The target was the Tol-pal system-associated acyl-CoA thioesterase from Comamonadaceae.

Target sequence: MRQAAPQAEGQPFELQLRVYWEDTDAGGIVFYANYLKYMERARTEWLRALGVHQRELREQTGGMFVVSEAQLKYHRPARLDDVLCITTQLQHLGTASIVMLQAAYRLDPAAEAGRQLLCEGTIRIGWVDAQRMRPTRIPDTVTGTLKAVPGSITVANGPGLASGLSAFPREPLS

Starting binder sequence: GDEDEMEEEFKVGDKVKVKIKVKIDPDDDPDDDKDDKDDKDDDKPYTITVTIRFEYTGDADYHASLDAVLKPLEKVLRRRRR

The predicted pose of the binder on its target:
Amino acid sequence: MRQAAPQAEGQPFELQLRVYWEDTDAGGIVFYANYLKYMERARTEWLRALGVHQRELREQTGGMFVVSEAQLKYHRPARLDDVLCITTQLQHLGTASIVMLQAAYRLDPAAEAGRQLLCEGTIRIGWVDAQRMRPTRIPDTVTGTLKAVPGSITVANGPGLASGLSAFPREPLS
Amino acid sequence: GDEDEMEEEFKVGDKVKVKIKVKIDPDDDPDDDKDDKDDKDDDKPYTITVTIRFEYTGDADYHASLDAVLKPLEKVLRRRRR
């Protein structure tokens, strides 16, 4: 049973998964784009562990998170049968968007730290009205939950993000 | 230089614009410069940086848009891997 571990105090949220043939090219190397899928799964489980259930939330509010910007750095490939750990950490909580730090590690008992960094990313997700795909304010229940997350959180209180948020996101913090 | 960067833009239907920028840099992973003796000639330390921006209009289908970016992104990135 592959389970997301609850976020421990002072540690990023983690999701373990295994690389299967469906994720790789003929040589057994994970397609670059599949890291976006791994990271999306990790964000989903991160929200679930916090008590945010995205289908219920969409049904109750008519809104949802969408990715507006992603910056990824690829360092090393993942291969068939590797076990990956995808970390997720809230970097910045705005009125209508969230910046998250995510990384993919290969678990490797022979490595000094027990794992090796493969890919890291800065992901901006925005809250939109699903019918018009227009940015809107993140529901208070969600922001209240996210403000309670321990760790390195920078809260942006700029009204420009909420009032000026469109298809034109600000540059990432990196 | 300029040949180390590339930019592509495409649409998913009429409702979603996707802009992809790819940059290849010297590897800045801090773990690579330590005593790693297993690296050989075929493991040159490059970092590929990809920036993707999505612009949604109207009743765009977000999930179909995410799936639609996978093939173009992989095509662009495979040109740089080998």
């Amino acid at each position: 049973m592959r389970q997301a571990a609850p976020q421990a105090e002072g540690q990023p949220f983690e999701l373990q998964l295994r690389v299967y043939w469906e994720d790789t090219d003929a040589g057994g190397i994970v397609f670059y784009a599949n890291y976006l899928k791994y990271m999306e799964r990790a964000r989903t489980e991160w929200l679930r562990a916090l008590g945010v259930h995205q289908r219920e939330l969409r049904e109750q509010t008519g809104g949802m998170f969408v990715v507006s910007e992603a910056q990824l750095k690829y360092h090393r490939p993942a291969r068939l049968d590797d076990v990956l750990c995808i970390t997720t950490q809230l970097q910045h909580l705005g009125t209508a968007s969230i910046v998250m730090l995510q990384a993919a590690y290969r678990l490797d008992p022979a490595a000094e730290a027990g794992r090796q960094l493969l890919c890291e990313g800065t992901i901006r997700i925005g809250w939109v009205d699903a019918q018009r795909m227009r940015p809107t304010r993140i529901p208070d229940t969600v922001t209240g939950t996210l403000k309670a997350v321990p760790g390195s959180i920078t809260v942006a209180n700029g009204p420009g993000l909420a009032s000026g948020l469109s298809a034109f996101p600000r540059e990432p913090l990196s | 230089g300029d040949e180390d960067e590339m930019e592509e833009e495409f649409k998913v239907g009429d409702k979603v614009k996707v802009k992809i920028k790819v940059k290849i840099d010297p590897d800045d992973d801090p773990d690579d410069d330590k005593d790693d003796k297993d690296d050989k000639d075929d493991d040159k330390p490059y970092t590929i940086t990809v920036t993707i921006r999505f612009e949604y209009t109207g009743d765009a289908d977000y999930h179909a848009s995410l799936d639609a970016v996978l093939k173009p992104l992989e095509k662009v990135l495979r040109r740089r891997r080998r």

Every structure and effect on binding described here came from a prediction model and is at best a reasonable guess, since nothing was measured.

The first mutant, L73Q, ranked worse than the starting design, which remained the reference. Leu73, in the binder's second helix, had packed against target Ala33, whereas glutamine found no stable partner. The binder also shifted, and its Arg81 came off target Tyr32. A polar amide may have seated the helix less well than leucine did.

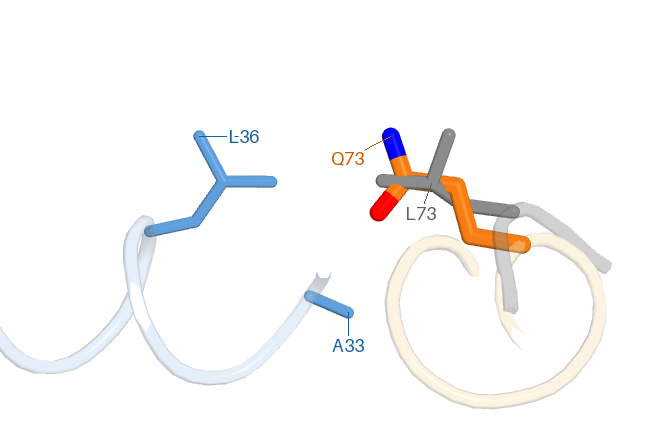
L73Q near target Ala33 and Leu36, with the old side chain in gray, the new one in orange and target residues in blue. In every panel, a dashed line is a polar contact in that particular model; a bond that most other predictions lack is treated as absent in the text.

The combination of T49L, T51V, E74L and R81Y also scored below the reference, with a shifted pose. On the binder's third strand, which paired edge to edge with a target strand, Leu49 lost threonine's packing on target Gln71 and Lys73, although Val51 picked up Gln71. In the helix, Glu74 had hydrogen-bonded to the backbone of target Tyr32 and Ala33. Leucine cannot do that, and it kept only the packing on target Phe31. Tyr81 merely grazed the Tyr32 ring that arginine had lain against. The lost hydrogen bonds were a plausible cause, but not an isolated one.

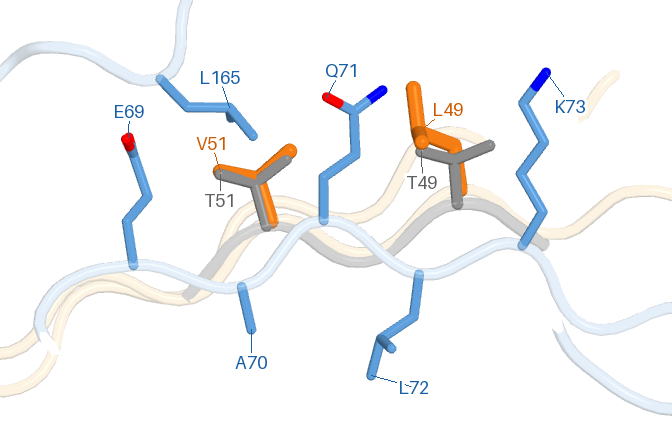
T51V and T49L beside the target stretch from Glu69 to Lys73.

L70Y ranked level with the reference and was not kept. Leu70, on the binder helix, rested on target Ala33 and Lys37, and tyrosine retained both while reaching Leu36. There was apparently room for a ring, but no reward for it.

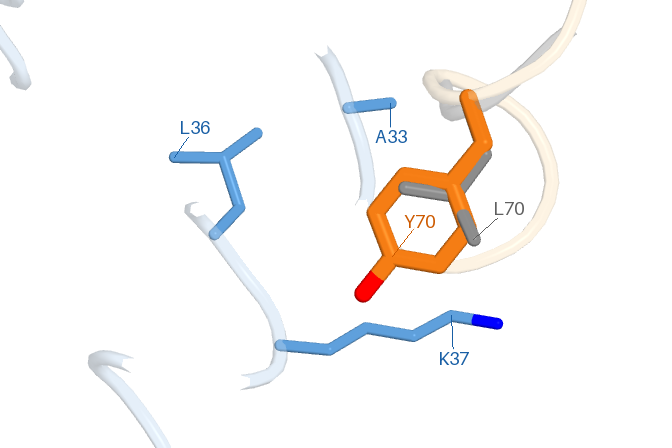
L70Y with target Ala33, Leu36 and Lys37.

A mutant carrying T51E, F54N, A60E and R78K ranked far worse, and the model could not place it reliably. In the reference, binder Phe54 had packed on target Val67 and Ser68 and made a backbone hydrogen bond to the latter, so a small polar asparagine may have undermined the strand pairing. T51E could also have brought an acid close to target Glu69. Binder Ala60 had only brushed target Met133, while Arg78 had formed a salt bridge with target Asp25.

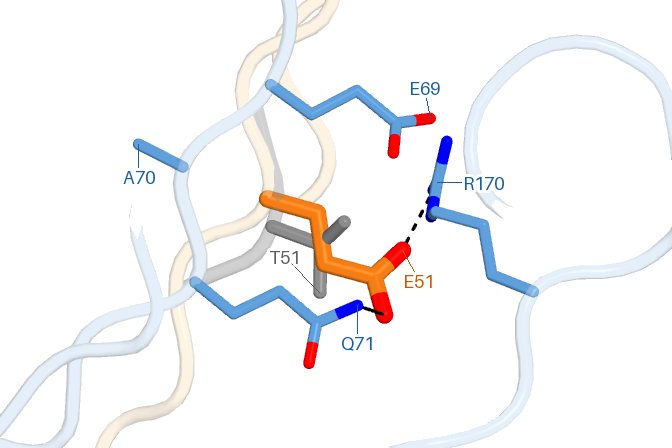
T51E with target Glu69, Ala70, Gln71 and Arg170.

V50A scored above the reference and replaced it. Val50, in the binder's pairing strand, had made a backbone hydrogen bond to target Leu72 and packed against Tyr74. Alanine kept the bond and gave up the packing, so the contacts alone did not explain the gain. Perhaps the smaller side chain let the strands settle together more comfortably.

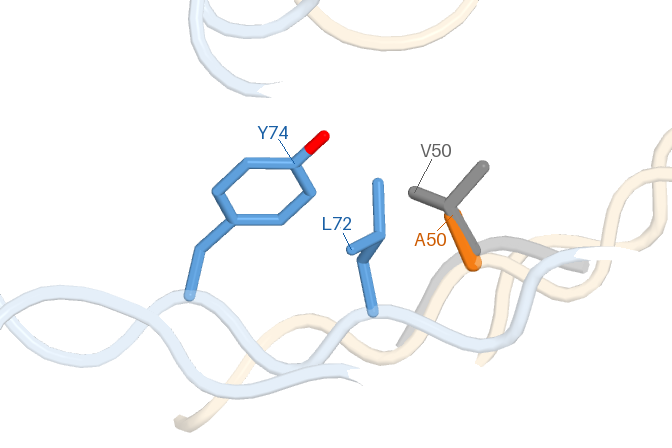
V50A next to target Leu72 and Tyr74.

Together, K19E, D31K, R53K and R78D made no appreciable difference to the ranking. Binder position 19 had no lasting target contact either way. Loop residue 31 lost its salt bridge to target Arg76, and Lys53 still lay against target Glu69 but without arginine's salt bridge. Arg78 was by now only loosely engaged, as was the aspartate replacing it, and binder Leu73 left target Ala33. These charge pairs seemed dispensable, although opposing effects could have cancelled.

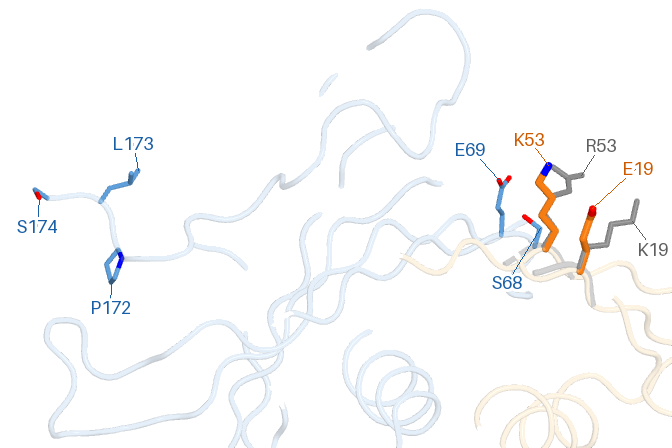
R53K and K19E, with target Ser68, Glu69 and Pro172 to Ser174.

With E55Y, the design again scored on a par with the reference. Glu55, on the binder's third strand, had no persistent partner, while tyrosine packed against Pro169, Arg170 and Glu171 near the target's C-terminus. Touching this tail brought no predicted benefit.

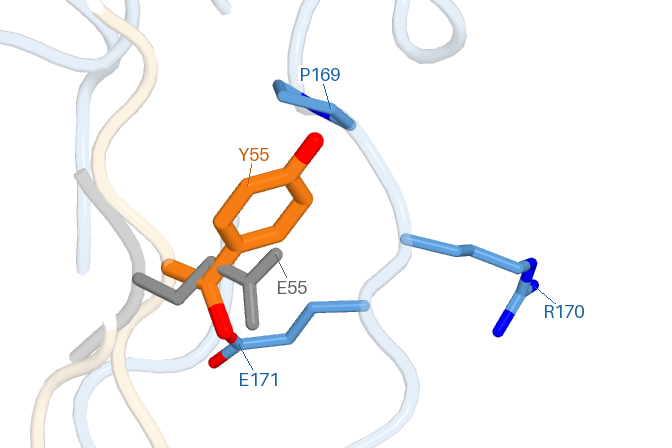
E55Y alongside target Pro169, Arg170 and Glu171.

K21L likewise left the ranking about where it was. Lys21, on the binder's second strand, had just skimmed target Phe168, and leucine made no consistent contact, as might be expected of a peripheral position.

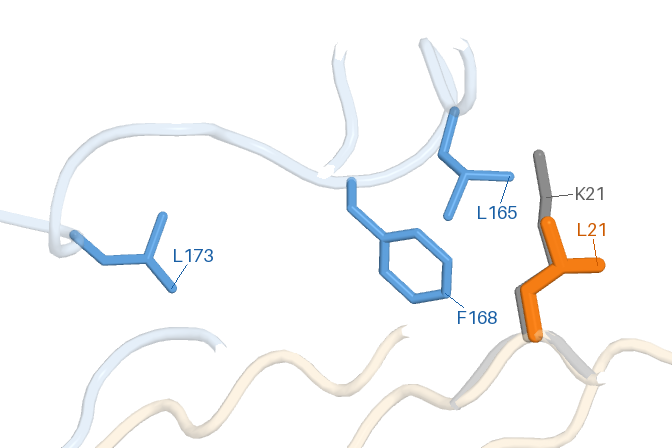
K21L with target Leu165, Phe168 and Leu173.

The mutant combining K19P, I48V, E74I and R81H fell far below the reference and had no trustworthy binding mode. Binder Ile48 had packed on target Tyr32 and Tyr74 while pairing with the Tyr74 backbone, and binder Glu74 and Arg81 had also leaned on Tyr32. The mutations therefore disturbed one aromatic patch from several sides and removed the helix's hydrogen-bonding carboxylate. Proline, which lacks a backbone NH, may also have damaged the binder's second strand.

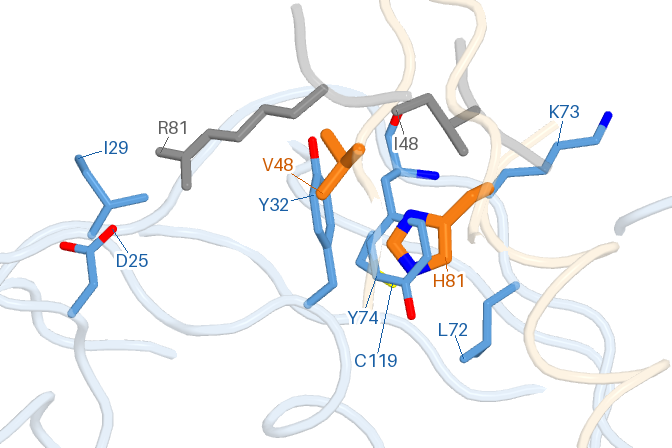
I48V and R81H, overlaid on the earlier design's pose, near target Asp25, Tyr32 and Tyr74.

D29N ranked much the same as the reference. Asp29, in a binder loop, had formed a salt bridge with target Arg76, and the neutral amide let go of it at no evident cost.

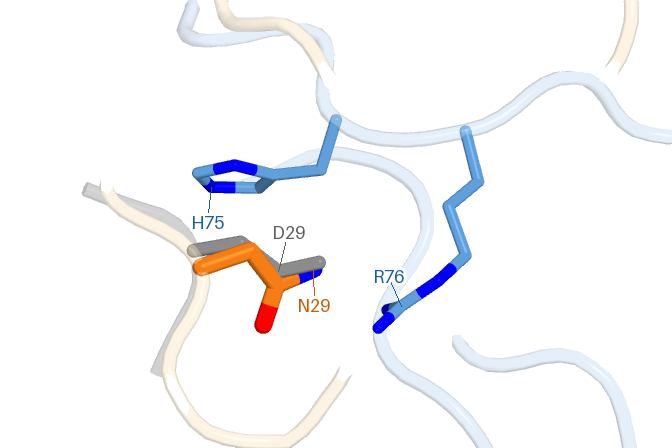
D29N near target His75 and Arg76.

D29T, at the same position, also scored level. Threonine made only glancing contact with target Arg76, while binder Arg78 gained packing on target Asp25. Both replacements suggested that the charge at position 29 contributed little.

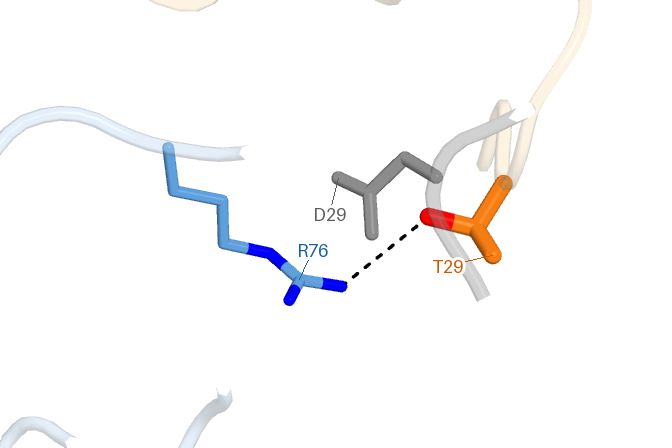
D29T and target Arg76, with the old binder overlaid on the new pose.

R78K on its own did not move the ranking either. Lysine, like arginine, hovered at the edge of target Asp25 and Phe31. Elsewhere, binder Arg81 slipped off target Tyr32, and binder Arg53 came near the like charge of target Arg170. This tolerance made R78K an unlikely culprit in the earlier mutant that contained it.

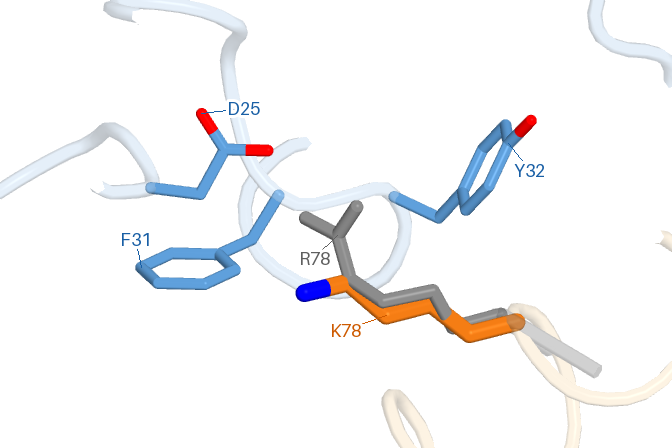
R78K with target Asp25, Phe31 and Tyr32.

D31M, T49I, E74V and R81M together ranked worse than the reference. Binder Met31 lost the salt bridge to target Arg76, and Ile49 held target Gln71 but not Lys73. Met81 preserved the packing on target Tyr32, while binder Leu73 lost Ala33. Val74, like leucine before it, touched target Phe31 but could not hydrogen-bond to the Tyr32 and Ala33 backbone. Suspicion again fell on position 74, though positions 49 and 81 had also changed in both mutants.

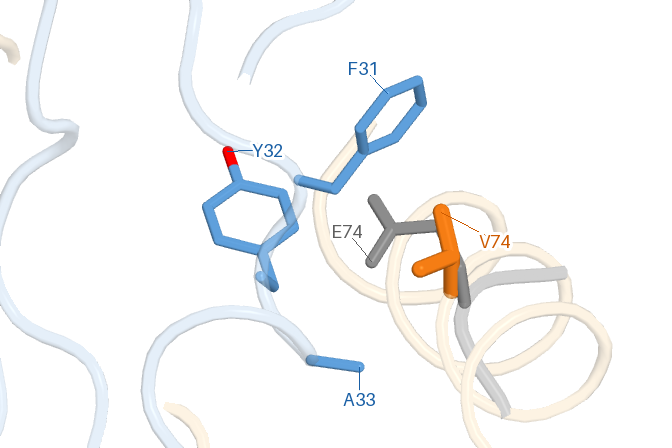
E74V facing target Phe31, Tyr32 and Ala33.

Combining P30S, I52E, R53G and D59E gave a design that scored far below the reference and could not be positioned with confidence. Binder Ile52 had paired with the backbone of target Ala70, and Arg53 had made a salt bridge to target Glu69. An acid followed by a flexible glycine could well have destabilized the middle of this strand. In the binder's loops, Pro30 had rested on target Leu117, and Asp59 had scarcely reached Gln131.

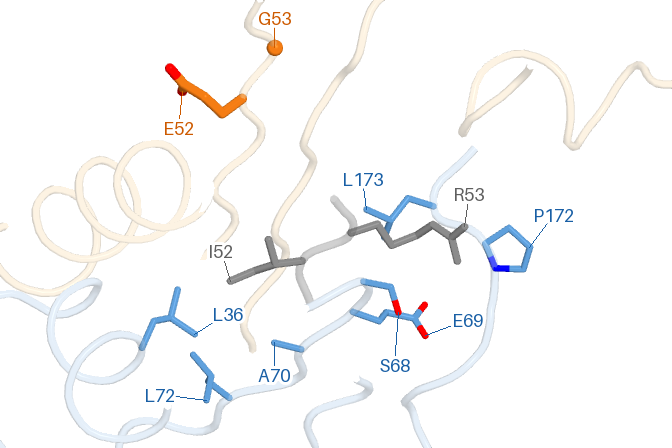
R53G and I52E, overlaid on the earlier design's pose, near target Leu36, Glu69 and Ala70.

The mutant with K44Y, E55Y, V69A and L77I ranked better and became the reference. Lys44, in the loop before the binder's pairing strand, had made no lasting contact. Tyr44 packed against target Tyr32, Tyr74, His75, Arg76 and Pro77 and added a backbone hydrogen bond to His75, apparently extending the pairing. Ile77 kept leucine's contacts with target Tyr32 and Tyr74, and neither Tyr55 nor Ala69 engaged the target. Binder Thr47 traded packing on target Lys73 for His75. Binder Leu73 left target Ala33, so that contact was evidently not essential. Tyr44 was the likeliest source of the gain, although it was never tested alone.

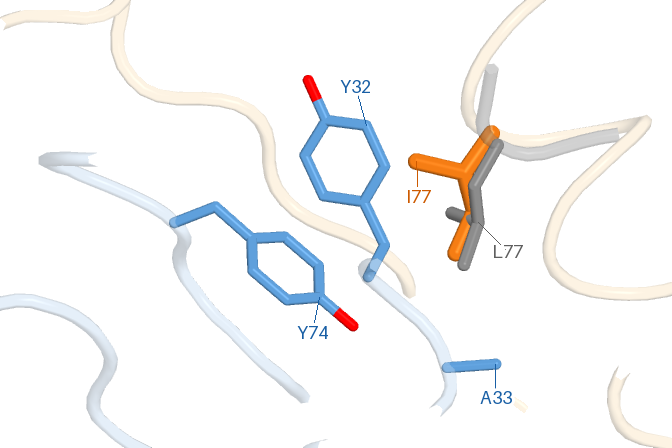
L77I with target Tyr32, Ala33 and Tyr74.

D43E, A50Y, D59L and E74Q collectively scored below this reference, despite making new contacts. Binder Glu43 kept the salt bridge to target Arg76, Tyr50 added packing on target Tyr32 and Tyr74, and Leu59 reached target Met64 and Met133. Gln74 hydrogen-bonded to the backbone of target Val30 and Tyr32, rather than Tyr32 and Ala33. The pose shifted, with binder Thr47 losing target His75 and Ile48 losing Tyr32, while binder Tyr44, Phe54 and Tyr56 gained contacts. A bulky ring at position 50 may have crowded its neighbors, consistent with alanine's advantage over valine, but the altered bonding at 74 could equally have contributed.

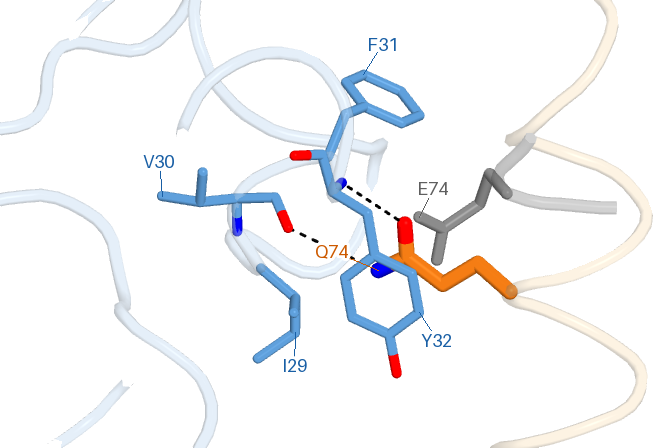
E74Q beside target Ile29 to Tyr32, with the old binder overlaid on the new pose.

The best design overall thus carried V50A, K44Y, E55Y, V69A and L77I. It ranked far better than the start and had a confidently predicted interface.

Final binder sequence: GDEDEMEEEFKVGDKVKVKIKVKIDPDDDPDDDKDDKDDKDDDYPYTITATIRFYYTGDADYHASLDAALKPLEKVIRRRRR

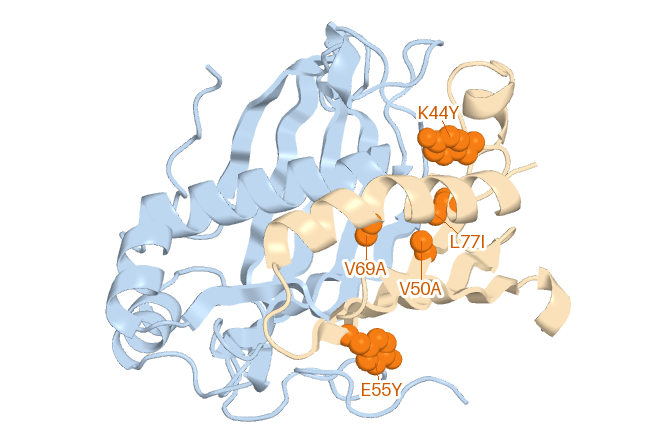
The final complex, with the target in pale blue, the binder in pale orange and side chains that differ from the start as orange spheres.

Overall, the predictions favored a binder that paired backbone to backbone with target Ser68, Ala70, Leu72 and Tyr74, using residues 54, 52, 50 and 48. Alanine was preferred at 50, with larger hydrophobic side chains at 48, 52 and 54, and binder Tyr56 and Tyr62 covered target Val66. At the other end, the better designs surrounded target Tyr32 and Tyr74 with binder Ile48, an aliphatic residue at 77 and, in the best, Tyr44. On the helix, they retained Leu73 and a Glu74 bonded to the target backbone. Every replacement of that glutamate ranked worse, though always alongside other mutations.

The predictions argued against glutamine at 73 and, less certainly, against bulk at 50, polar residues at 52 or 54, and proline or glycine within the strands. Extra contact with the target's tail, a larger residue at 70, and the charges at binder positions 29, 31 and 78 appeared to matter little.